# Editing a nanobody against an Oncorhynchus death domain-containing protein

The target is a death domain-containing protein from Oncorhynchus.

Target sequence: MDSSMYLYDVPPVLMEKFCKIIDSGDDSLGWRGLAARIVPSWTEVRRAERLEAIGKSPTRELIWSWAQQNKTVGDLVKVLEDMAHGRLLVMS

Starting nanobody, numbered sequentially along the chain: QVQLVESGGGLVQAGGSLRLSCAASGSIFLPLVMGWYRQAPGKQRELVAAINLLKVIEYADSVKGRFTLSRDNAKNTVYLQMNSLKPEDTAVYYCNVEQVENYWGQGTQVTVSS

Predicted complex (target, then binder):
Amino acid sequence: MDSSMYLYDVPPVLMEKFCKIIDSGDDSLGWRGLAARIVPSWTEVRRAERLEAIGKSPTRELIWSWAQQNKTVGDLVKVLEDMAHGRLLVMS
Amino acid sequence: QVQLVESGGGLVQAGGSLRLSCAASGSIFLPLVMGWYRQAPGKQRELVAAINLLKVIEYADSVKGRFTLSRDNAKNTVYLQMNSLKPEDTAVYYCNVEQVENYWGQGTQVTVSS
């Protein structure tokens, strides 16, 4: 895994597959768990909810917004591990 | 390309344990699923265990409670701890990594003698 790779550089097909995994997960291991850790705004959560209601990917929206902050695969993996085990993220 | 390096196979007596490792290298971006399949002579390849990025694991019914799968995302490595081994566990064990495509290791032999 190239942890320094920016999320916007990950192959689109791979990002779509990733989004499907998260979109189909339970609340705490799904897009809401992701949003709780990467989204600072209720506006973004409400938008993701509306997208879900019309059959669109909430995860794609959340990841796209977060990627614009120059977030990397390493940043994403740390969030995913925190979701899985309840650990605090270590900022570096 | 992606290279998968398997280790840990071998010969063990029934009731024994082995730990398989598979390290992925090369064009690894975001390995969505990592796991193990096995194939005994004359049989179809079957899933043993698979683990996704959220550490959600699927086990074959025949290995539940005896095998434990884990992954180290930093090392792109998946581990299979095999306890209470039985002769019917004898097979070639293949590492599998799903990213854009499915990548397969060359296999490692596990032989469980009585």

Every structure here is modelled, and each effect on binding comes from calculation rather than experiment.

## CDR1 and its surroundings

What happens with P to S at position 31 in CDR1, together with V to G at position 56 in CDR2? The pair underperforms in silico against the parent, the best design so far. The binder's P31 rests on target M1 and its V56 grazes target L29, while neither replacement keeps a steady contact. Both edits remove nonpolar surface and may loosen their loops, so either could be responsible.

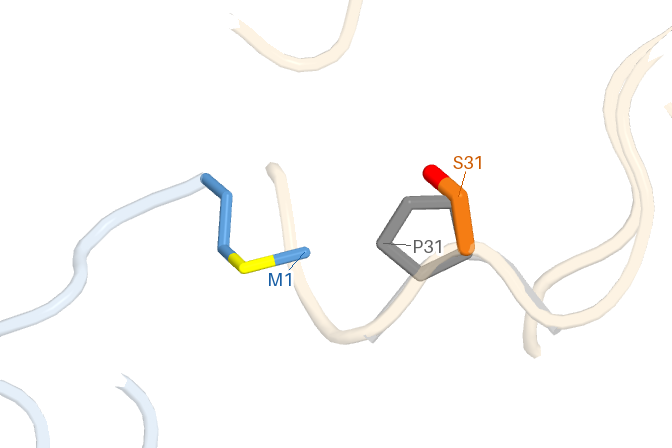
P to S at position 31 near target M1, with the old side chain in gray, the new one in orange and target residues in blue. These views use one predicted model apiece and draw its polar contacts as dashes; some don't hold up in repeat predictions, and the text doesn't count them.

What about P to A at position 31 alone? The prediction is about level, and the parent stays. Alanine also loses target M1, but the binder's L30 picks it up. Proline seems dispensable, which points to serine or the glycine as the earlier problem.

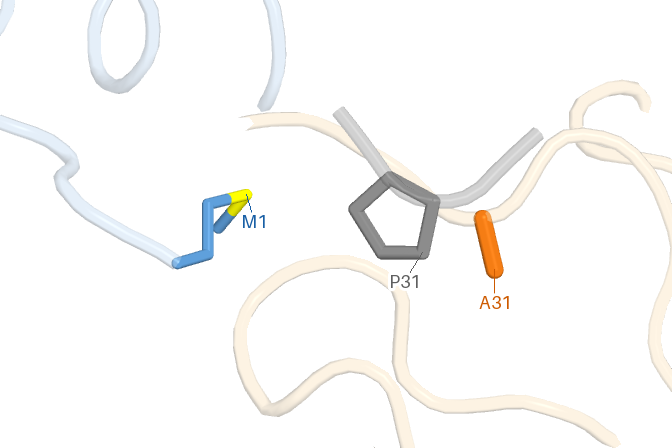
P to A at position 31, beside target M1.

How does L to Y at position 30 fare? It comes out far behind in the prediction. The leucine sits against L14, F18 and L76 on the target's helices, whereas the tyrosine variant has no reliable placement. A rigid ring with a hydroxyl probably fits this greasy patch poorly.

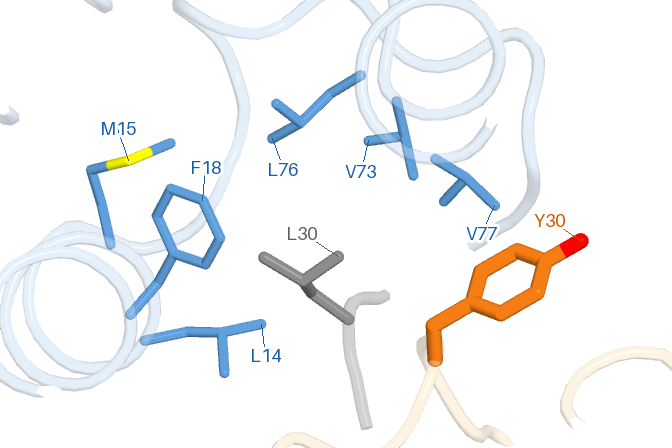
L to Y at position 30, among target L14, F18, V73 and L76.

And L to F at position 32? By the model, this variant is much less likely to bind. The binder's L32 nestles among target L14, K17, F18 and I21, and with phenylalanine the complex becomes uncertain. Both side chains are hydrophobic, so size or shape is the likely obstacle.

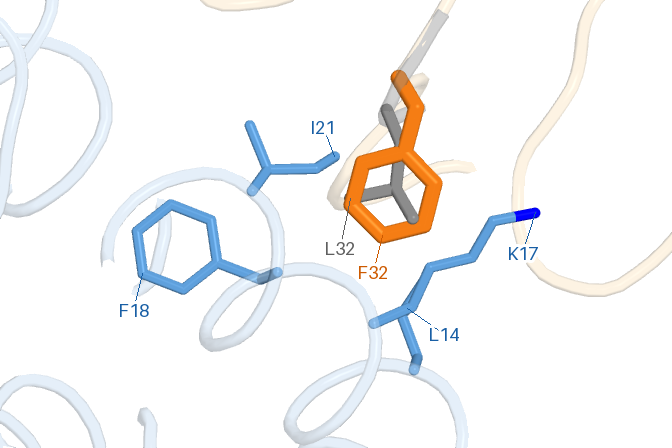
L to F at position 32, with target L14, K17, F18 and I21.

## CDR2 and CDR3

What does N to Y at position 52, in CDR2, do? It underperforms badly in silico. The asparagine only brushes target I21, and the model cannot settle on a complex with tyrosine. A light contact need not mean there is room for a ring.

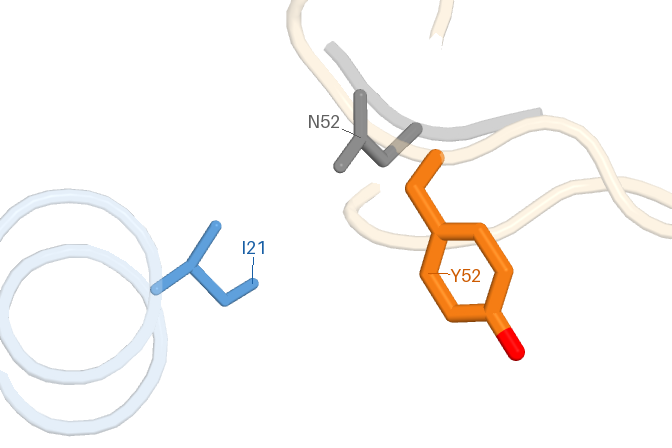
N to Y at position 52, next to target I21.

How does Q to D at position 99, in CDR3, compare? It comes out ahead in the prediction and becomes the parent. Glutamine lies against target L14, while the shorter aspartate only skims L14 and K17, and the binder's V100 gains a contact with target P11. A negative charge near K17 may help, although no salt bridge from D99 appears.

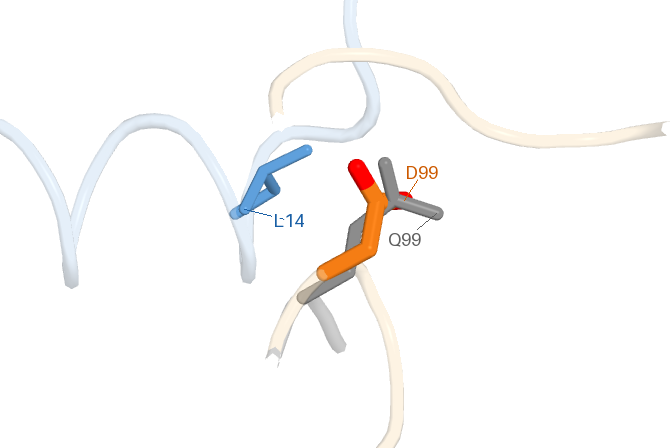
Q to D at position 99, beside target L14.

## The target's hydrophobic face and N-terminus

Does L to M at position 30 change anything? The variant roughly ties in silico, so leucine stays. Methionine keeps target L14 and F18 and also reaches V73. Its flexible, nonpolar chain can presumably adapt where tyrosine cannot.

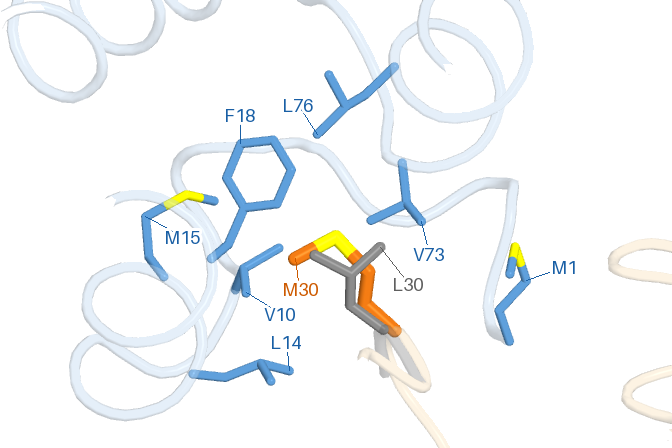
L to M at position 30, with target L14, F18 and V73.

What about L to M at position 53, in CDR2? The model makes this design far less likely to bind. The parent's leucine contacts target L80, and methionine adds F18 and I21. However, the binder's framework residue N73 loses target V77, and its N76 loses a hydrogen bond to the target M1 backbone. The longer chain may nudge the whole nanobody out of position.

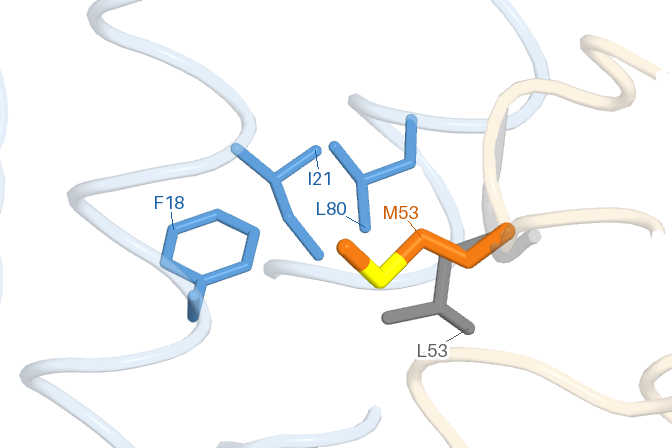
L to M at position 53, with target F18, I21 and L80.

How do F to L at position 29 and L to I at position 54 do together? They come out behind in the prediction. The new CDR1 leucine keeps target M5, P11 and L14. In CDR2, isoleucine holds target I22, L29 and L80 but drops M83, and the binder's V100 loses target P11. The cost cannot be assigned to either edit.

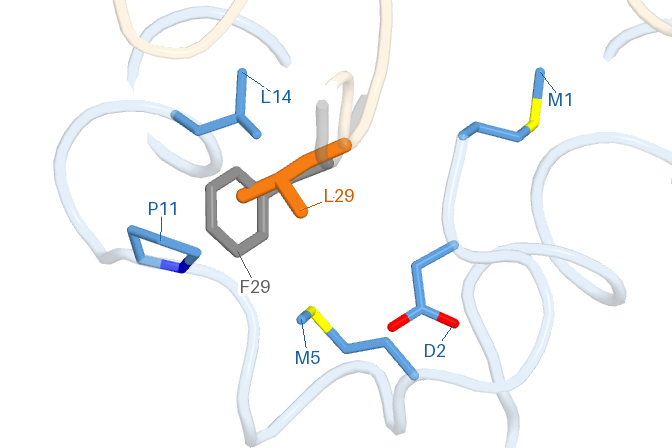
F to L at position 29, with target M1, D2, M5, P11 and L14.

What follows from I to F at position 28, in CDR1? The design underperforms its parent in silico. Isoleucine lightly touches target M1 and D2, while phenylalanine leans on M1. That firmer contact does not explain the setback.

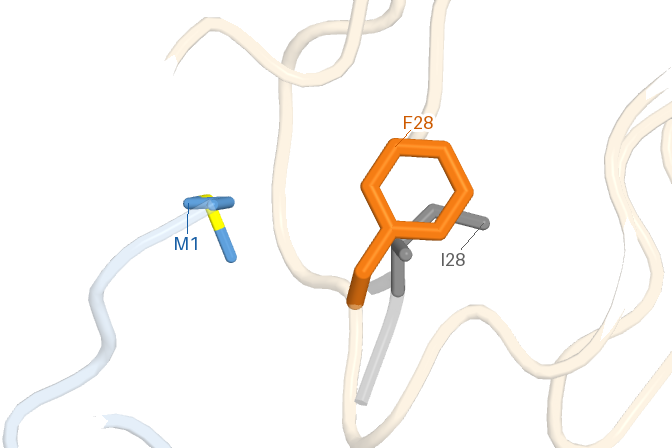
I to F at position 28, beside target M1.

And L to I at position 30? It falls well behind in the prediction. Isoleucine meets target V77 instead of L14 and F18, while the binder's P31 and N76 lose their contacts with target M1. Since leucine and methionine are both tolerated, branching right next to the backbone may be what unsettles this loop.

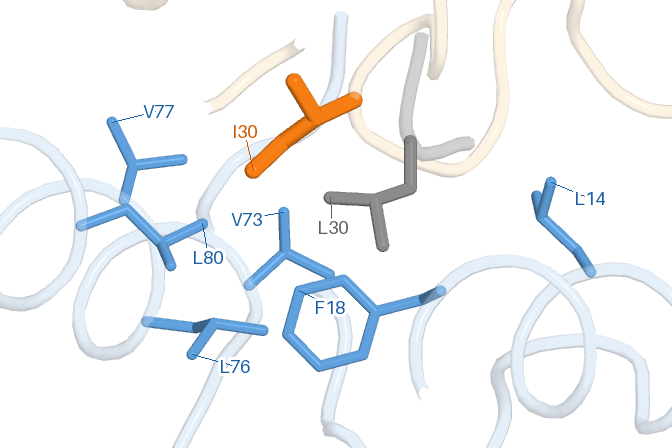
L to I at position 30, with target L14, F18, V73 and V77.

What happens with N to K at position 52 plus L to K at position 53? The pair is much less likely to bind, by the model. The old residues lie by target I21 and L80, and the lysine variant yields no dependable complex. Positive charges plausibly suit this nonpolar surface poorly, though their separate effects are unknown.

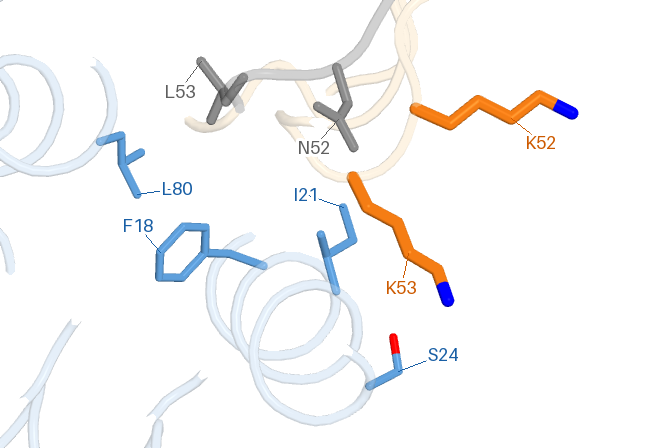
N to K at position 52 and L to K at position 53, laid onto the parent's pose near target F18, I21, S24 and L80.

How about F to Y at position 29 with E to L at position 98? This combination underperforms in silico. Tyrosine retains target M5, P11 and L14. In CDR3, leucine gives up E98's salt bridge to target K17, and the binder's V100 loses its backbone hydrogen bond to that lysine. The missing charge pair is a reasonable suspect, but neither edit is tested alone.

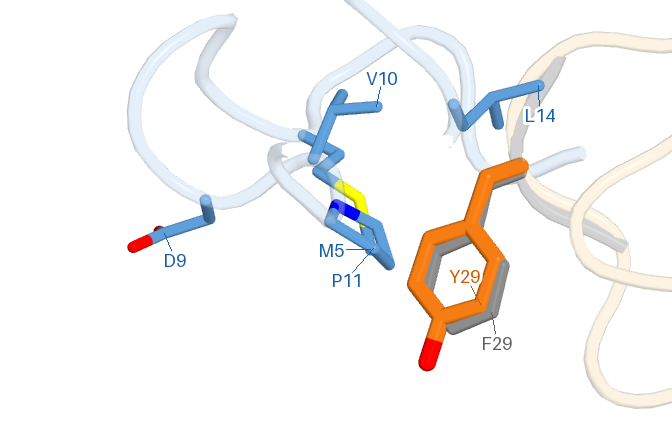
F to Y at position 29, with target M5, P11 and L14.

What does F to I at position 29 bring? It outperforms the parent in silico and is carried forward. Isoleucine covers target M5, P11 and L14 as the ring does. Binder residues 28 and 29 now also form backbone hydrogen bonds with target D2, and the binder's D99 gains one with target K17. The compact side chain may let CDR1 lie closer to the target's N-terminus.

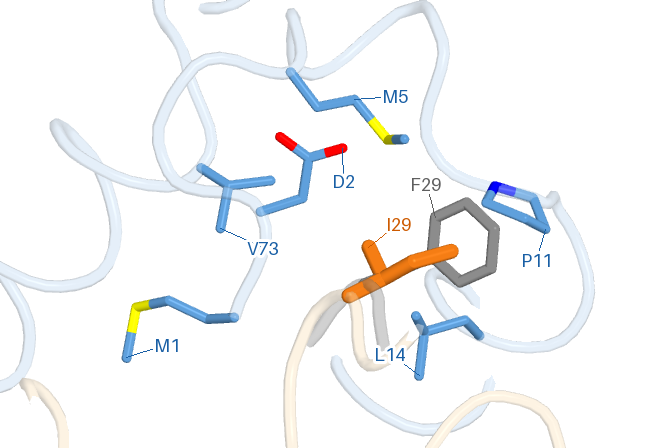
F to I at position 29, with target D2, M5, P11 and L14.

## CDR2 and CDR1 along the target's helices

How does L to T at position 53 turn out? It comes out far behind in the prediction. Threonine scarcely reaches target L80, leucine's partner, and hydrogen bonds to target M1, D2 and K17 disappear elsewhere. Either its shorter reach or its hydroxyl could be the cause.

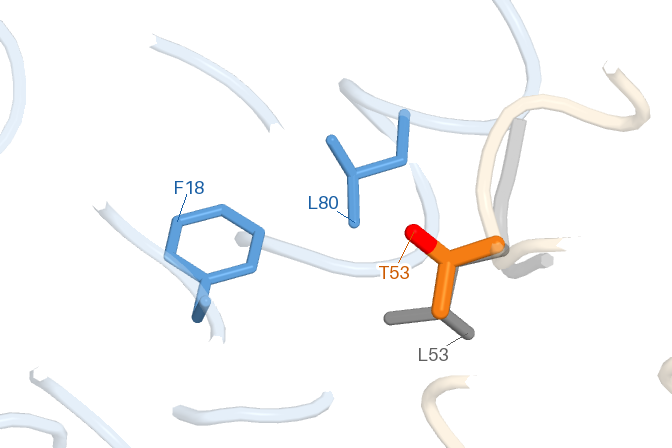
L to T at position 53, near target F18 and L80.

And L to V at position 53? The model finds it about as likely to bind as the parent, which is kept. Valine maintains the contact with target L80, while the binder's L30 moves from target L14 and F18 to V73. Valine and threonine are nearly the same shape, so polarity looks like threonine's problem.

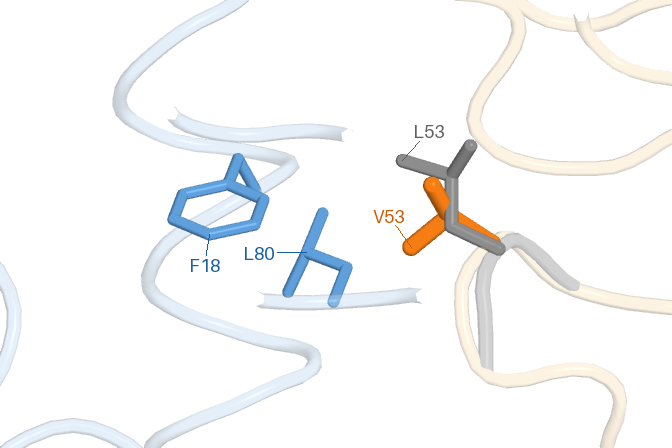
L to V at position 53, near target F18 and L80.

What comes of I to S at position 28 with L to I at position 32? The design is less likely to bind, by the model. Serine keeps the backbone bond to target D2 and adds hydrogen bonds to M1, though the binder's N76 loses its own. Isoleucine at 32 retains target K17, F18 and I21 but misses L14. The new bonds may not repay these losses, and the two edits cannot be separated.

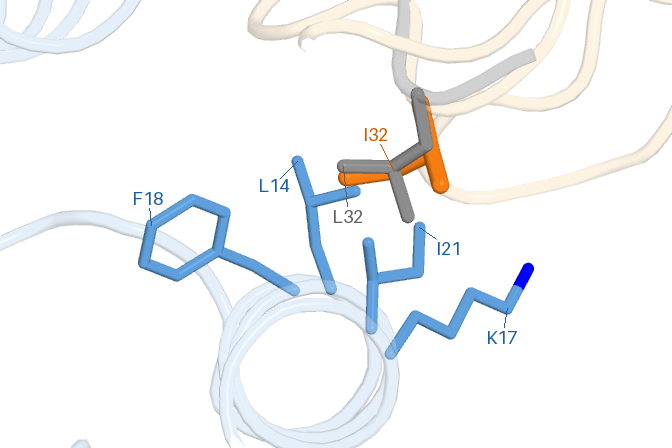
L to I at position 32, with target L14, K17, F18 and I21.

How does L to V at position 53 fare alongside L to V at position 54? The pair comes out ahead in the prediction and is kept. The binder's V53 contacts target F18 as well as L80, while V54 holds target L29 and L80 but releases I22 and M83. The binder's L30 again shifts to target V73. Since V53 alone is neutral, the gain seems to need V54, alone or in combination. Shorter side chains may seat CDR2 more comfortably.

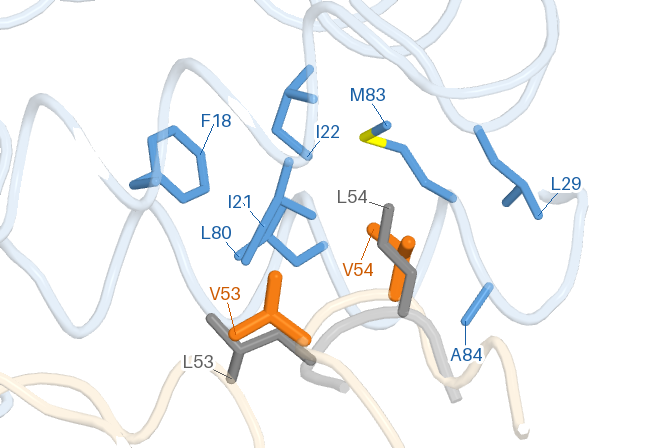
L to V at positions 53 and 54, with target F18, I22, L29, L80 and M83.

## The whole interface

That design is the best overall, carrying Q to D at position 99, F to I at position 29, and L to V at positions 53 and 54. It far outperforms the starting nanobody in silico, with a confidently modelled interface.

Final sequence: QVQLVESGGGLVQAGGSLRLSCAASGSIILPLVMGWYRQAPGKQRELVAAINVVKVIEYADSVKGRFTLSRDNAKNTVYLQMNSLKPEDTAVYYCNVEDVENYWGQGTQVTVSS

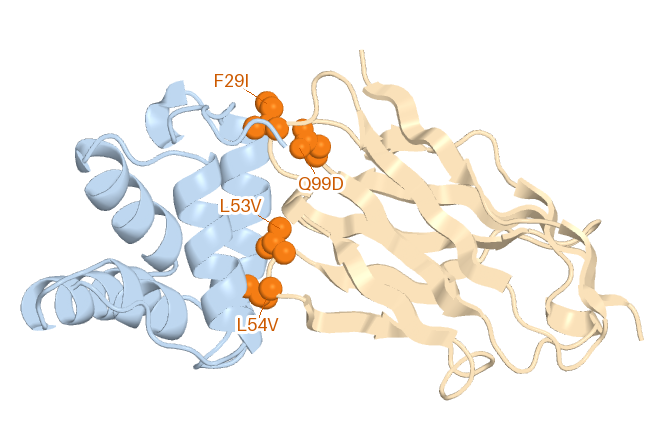
The final complex, with the target in pale blue, the binder in pale orange and the changed side chains as orange spheres.

The predictions favor modest aliphatic side chains over this target's hydrophobic face. In CDR1, that means isoleucine at 29 against target M5, P11 and L14, leucine or methionine at 30 near target V73, and leucine at 32 among target L14, K17, F18 and I21. In CDR2, they favor paired valines at 53 and 54 around target L80.

Polar contacts frame this core in the model. The CDR1 backbone bonds to target D2, the binder's K55 and N73 engage target E81, and its N76 bonds to target M1. CDR3 does best with acidic residues at 98 and 99 beside target K17.

The predictions argue against the aromatic rings tried at binder positions 28, 30, 32 and 52, isoleucine at 30, methionine or threonine at 53, and paired lysines at 52 and 53. They favor a close fit over simply touching more of the target.